User: What surface does this 65-residue minibinder cover on its target, a DUF2148 domain-containing protein from the Terrabacteria group?

Target: MIYDERAIREAQALDIAQKMLVAARTAPKGKGVDVVECAVVDGDERETLACAMEAIGKERGHQFFLRDAGCVRRSQCVVLVGTRAKMQGLNCGYCGFPTCGQKPAEAPCEINAVDVGIALGSAVSRAQLYGVDTRIMFSAGTAAARLGLLGEEVGQVYAIPVSISSKSPFFDRG

Starting binder: GEKRRLERELRATLEALQRASRSRRIHRFADLANAIIDQGLLSPRVLRRLIERASRKLRRALAAQ

Expert: Its second and third helices cover a largely helical patch and neighboring loops, where nonpolar side chains lie among charged ones. Every structure here is a model, and every verdict on binding is predicted from a computed interface score rather than measured.

User: What happens with R28E and S43N?

Expert: Binder R28, in helix 2, makes a backbone hydrogen bond to target R146 but lies near the positive charges of target R60 and R146. Loop residue S43 has no steady contact. Predicted affinity is higher, and this mutant becomes the parent sequence. E28 keeps the hydrogen bond, N43 grazes target E47, and binder R25 gains hydrogen bonds to the target backbone at A145 and V154. Relief of charge repulsion is a likely reason, though neither substitution is tested alone.

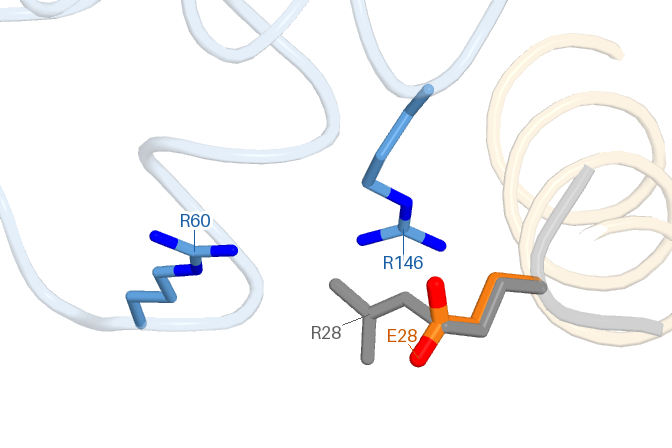
R28E beside target R60 and R146, with the old side chain gray, the new one orange and target residues blue. In every panel, a dashed line is a polar contact in that particular model; a bond that most other predictions lack is treated as absent in the text.

User: And E15R with R24H?

Expert: E15, in helix 1, has no lasting target contact, while R24, in helix 2, only brushes target E106 in this parent. The mutant is superior by the score, so both substitutions carry forward. Neither new residue steadily touches the target, leaving the gain unexplained.

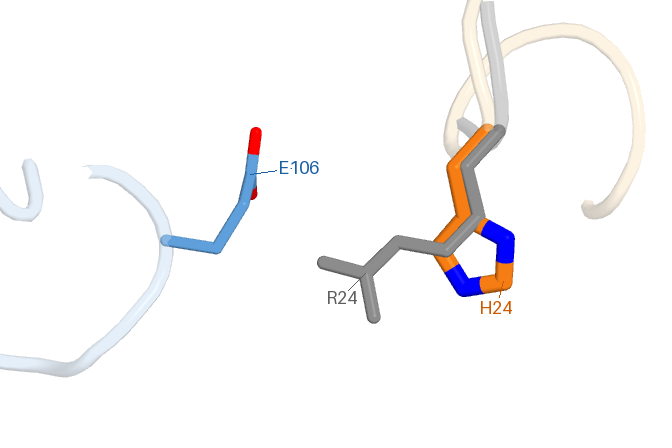
R24H near target E106.

User: What about R60K in the binder?

Expert: Binder R60 just reaches target E152. Predicted affinity is essentially unchanged, and the parent sequence stays. Lysine loses that faint contact, which apparently contributes little.

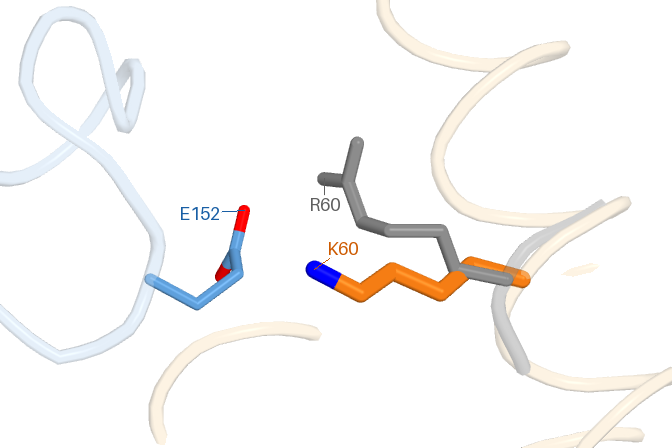
Binder R60K near target E152.

User: How does R25A fare?

Expert: R25, in helix 2, lies against target E152 and hydrogen-bonds to its backbone. The substitution is predicted to impair binding and is dropped. Alanine hardly reaches E152, and binder Q39 loses contact with target K58, although binder E28 gains a salt bridge to target R146. A methyl group probably cannot replace arginine's reach and hydrogen bonding.

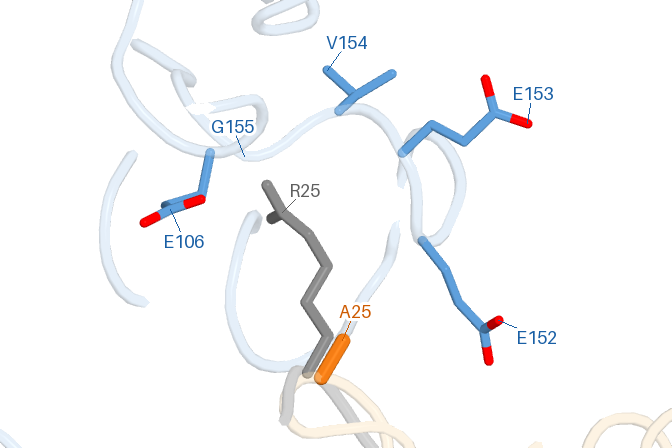
R25A with target E106 and E152 through G155.

User: What do R25V and I36Y do together?

Expert: R25 holds the backbone of target E152, and I36, also in helix 2, rests on target C51 and A52. Predicted affinity is far lower, so neither is kept. The mutant has no reliable modeled placement. Tyrosine may crowd the target helix while valine removes a hydrogen bond, but their effects cannot be separated.

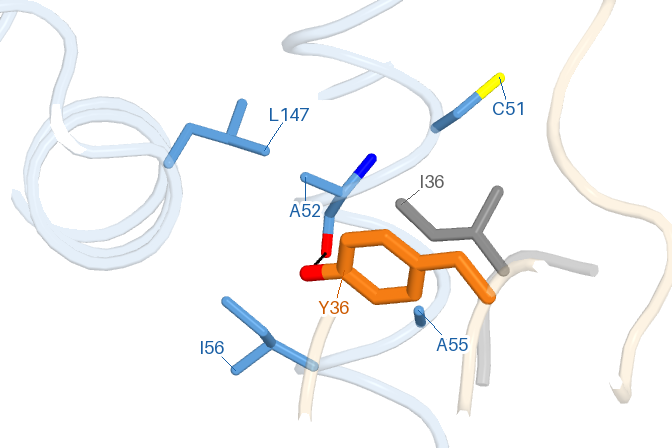
I36Y with target C51, A52, A55, I56 and L147.

User: And I26V with N43S?

Expert: I26, in helix 2, leans on target E152, and loop residue N43 skims target E47. This mutant is inferior by the score and is set aside. The shorter valine only grazes E152, and serine has no steady contact. Either small loss could contribute.

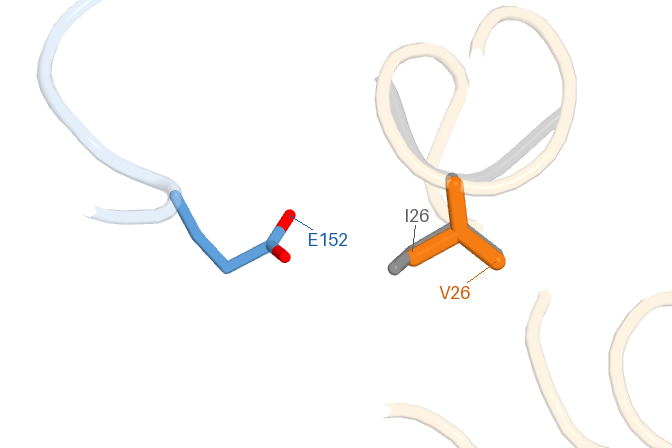
I26V beside target E152.

User: What about L32H with I36M?

Expert: L32, in helix 2, nestles among target A52, I56, R146 and L147, while I36 covers target C51 and A52. The pair is predicted to impair binding severely, and the parent sequence stands. H32 hydrogen-bonds to the A52 backbone but loses L147, whereas M36 keeps isoleucine's partners. Placing polar histidine in a mostly nonpolar site may be costly, though this pair alone cannot assign blame.

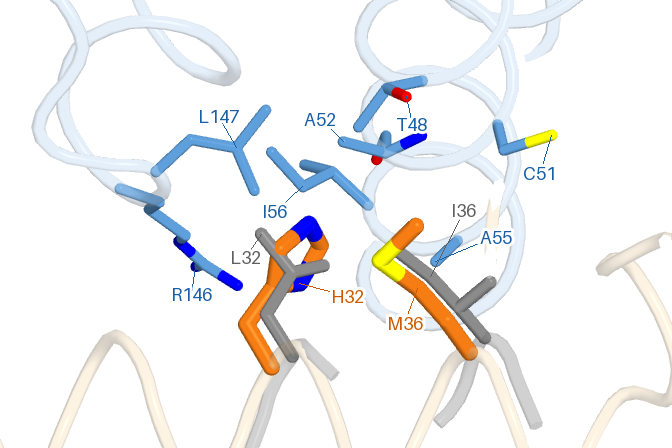
L32H and I36M with target C51, A52, I56, R146 and L147.

User: And I36M alone?

Expert: I36 again starts against target C51 and A52. Predicted affinity is higher, and M36 joins the parent sequence. Methionine touches the same residues, so its flexible, unbranched chain may simply fit them better. This also points to L32H as the damaging half of the previous pair.

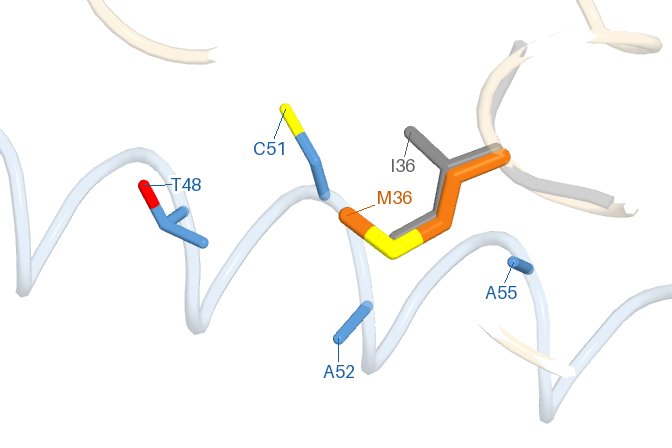
I36M with target T48, C51, A52 and A55.

User: What does R49Y do?

Expert: R49, in helix 3, lies along target D44 and E45, forming a salt bridge with E45. By the score the mutant is inferior, so R49 stays. Tyrosine contacts both acids and target T48, and binder L41 gains packing on target E54 and A55. However, the salt bridge disappears, and binder R53 loses its hold on target E45 and L149. The added packing probably cannot repay these losses.

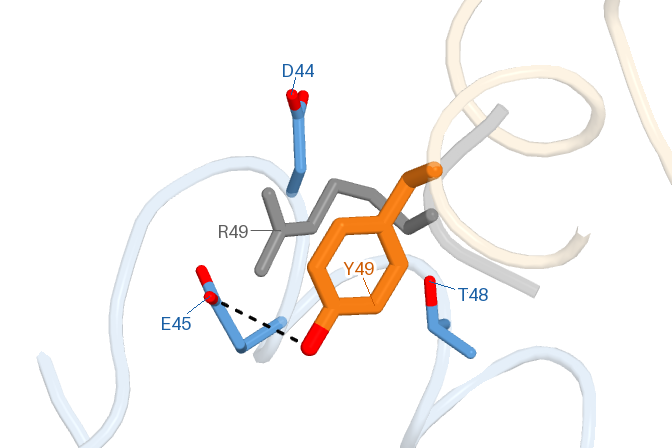
R49Y with target D44, E45 and T48.

User: How about H24R and N34D?

Expert: Neither H24 nor N34, both in helix 2, steadily contacts the target. The mutant is comparable by the score and is not adopted. R24 brushes target E106, and D34 has no partner. Binder K57 gains contacts with target L147 and E152 while binder I26 loses its packing on E152, changes that may offset each other.

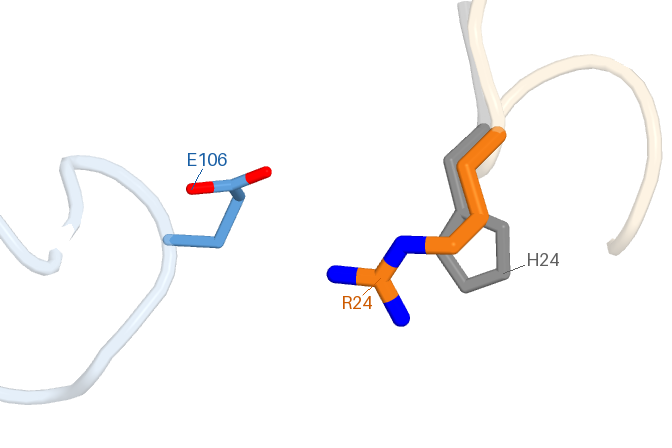
H24R near target E106.

User: And R45K with K57Y?

Expert: Both positions are in helix 3, where R45 forms a salt bridge with target D44, and K57 with target E152. Predicted affinity is about the same, leaving the parent sequence in place. K45 still lies against D44, and Y57 grazes target L147 and G148. Both bridges vanish, as does the one from binder R53 to target E45. A new bridge from binder E28 to target R146 may partly compensate.

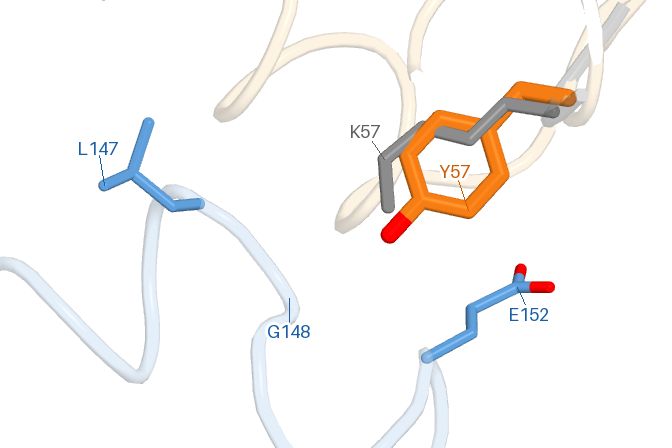
K57Y with target L147, G148 and E152.

User: What follows from R45A and R53E?

Expert: R45 pairs with target D44, while R53, further along helix 3, bridges to target E45 and rests on target L149. These substitutions are predicted to impair binding and are discarded. A45 scarcely reaches D44, E53 only skims target L147 and G148, and binder K57 loses its bridge to target E152. Removing two positive charges and adding a negative one probably suits this acidic surface poorly.

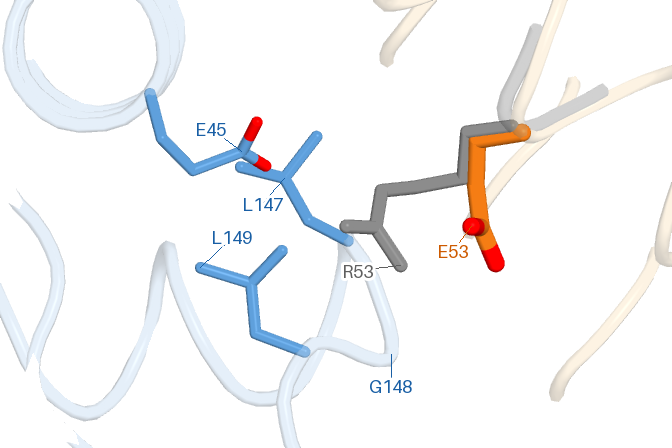
R53E with target E45, L147, G148 and L149.

User: What if I26V is paired with N43D?

Expert: I26 contacts target E152, and N43 has no steady partner in this parent. The score shows no real difference, so neither is retained. V26 again only grazes E152, D43 has no lasting contact, and binder R49 gains a bridge to target D44. Valine thus seems tolerable here, hinting that serine mattered in the earlier pair, although the parent sequence has since changed.

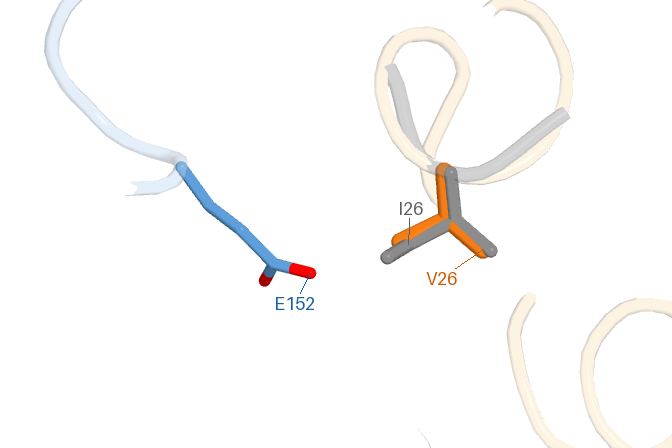
I26V next to target E152.

User: How does L32Y fare?

Expert: L32 sits between target A52, I56, R146 and L147. Predicted affinity is far lower, and leucine stays. No trustworthy bound arrangement emerges, so new contacts cannot be read. Together with the histidine result, this suggests that the site accommodates polar rings poorly.

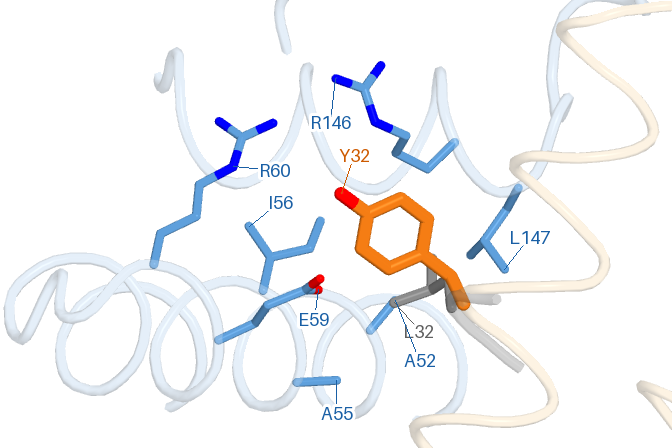
L32Y with target A52, I56, R146 and L147.

User: And L42P with R53Y?

Expert: Loop residue L42 rests on target C51, while R53 bridges to target E45 and contacts target L149. The pair is predicted to improve binding and enters the parent sequence. Y53 hydrogen-bonds to E45 and lies against both E45 and L149. P42 only brushes C51, but binder L41 now meets target E54 and A55, and binder V46 meets C51. Tyrosine may suit this mixed polar and nonpolar spot, and proline may settle the loop, but neither can be credited alone.

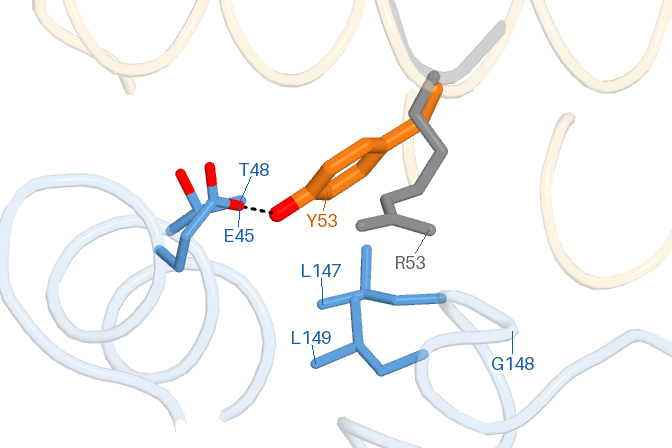
R53Y with target E45, T48, L147, G148 and L149.

User: What about R25V and M36Q?

Expert: R25 now only skims target E152 and G155, while M36 covers target C51 and A52. The mutant is far inferior by the score and is rejected. Its position on the target is uncertain. Glutamine's amide may be unfavorable on that nonpolar patch, but both mutants containing R25V fare badly, so valine could also be responsible.

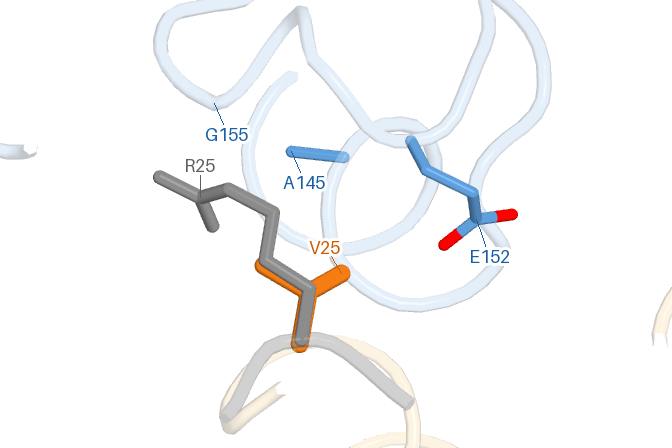
R25V laid onto the parent's pose, with target A145, E152 and G155.

User: And M36L?

Expert: M36 lies against target C51 and A52. With leucine, predicted affinity is lower, so methionine remains. L36 keeps both contacts and adds target A55, but binder Q39 loses target K58. Since isoleucine also ranks below methionine, branching may hinder the fit.

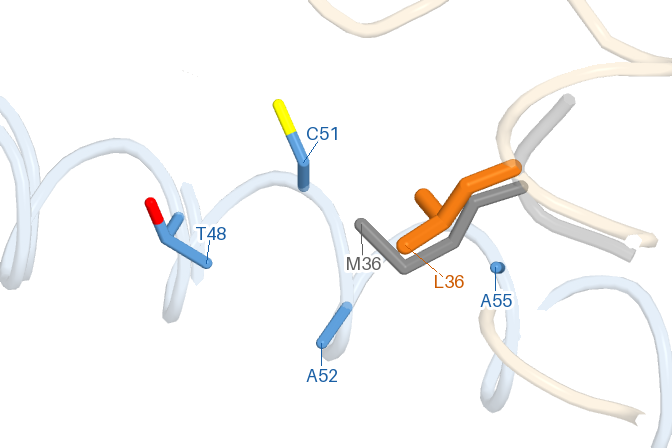
M36L with target T48, C51, A52 and A55.

User: Which design ranks highest overall?

Expert: The one carrying E15R, R24H, R28E, I36M, L42P, S43N and R53Y. Its predicted affinity is far higher than the starting binder's, and its interface is modeled with confidence.

Final binder: GEKRRLERELRATLRALQRASRSHRIHEFADLANAMIDQGLPNPRVLRRLIEYASRKLRRALAAQ

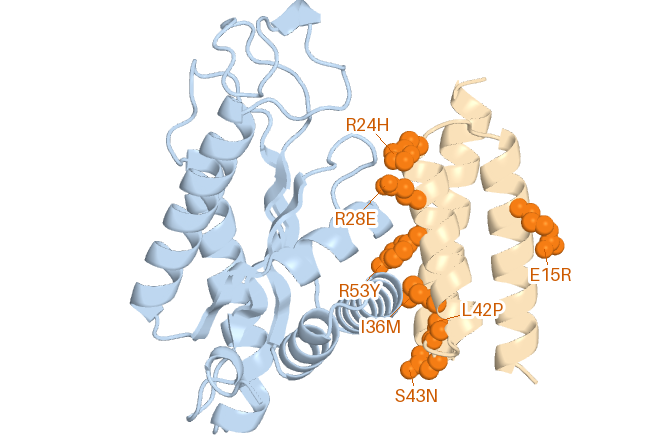
The final complex, with the target pale blue, the binder pale orange and side chains that differ from the start as orange spheres.

User: What does this target want from a binder?

Expert: The predictions favor a closely fitted nonpolar center on binder helix 2: leucine at 32 among target A52, I56, R146 and L147, and flexible methionine at 36 on target C51 and A52. Binder F29, L41, V46 and L50 add packing, though none is varied here.

Around that center, they favor arginine at binder position 49 facing target D44 and E45, and arginine over alanine at binder position 25. With evidence only from paired substitutions, they also favor binder E28 near target R146, P42 in the binder loop, and binder Y53 spanning target E45 and L149. The salt bridges from binder R45 and K57 appear more replaceable.

In the binder, the predictions argue against polar rings at 32, branched side chains at 36 and tyrosine at 49. Less certainly, they disfavor valine at 25, tyrosine or glutamine at 36, and swapping helix 3's positive charges for neutral and acidic ones opposite the target's acidic edge.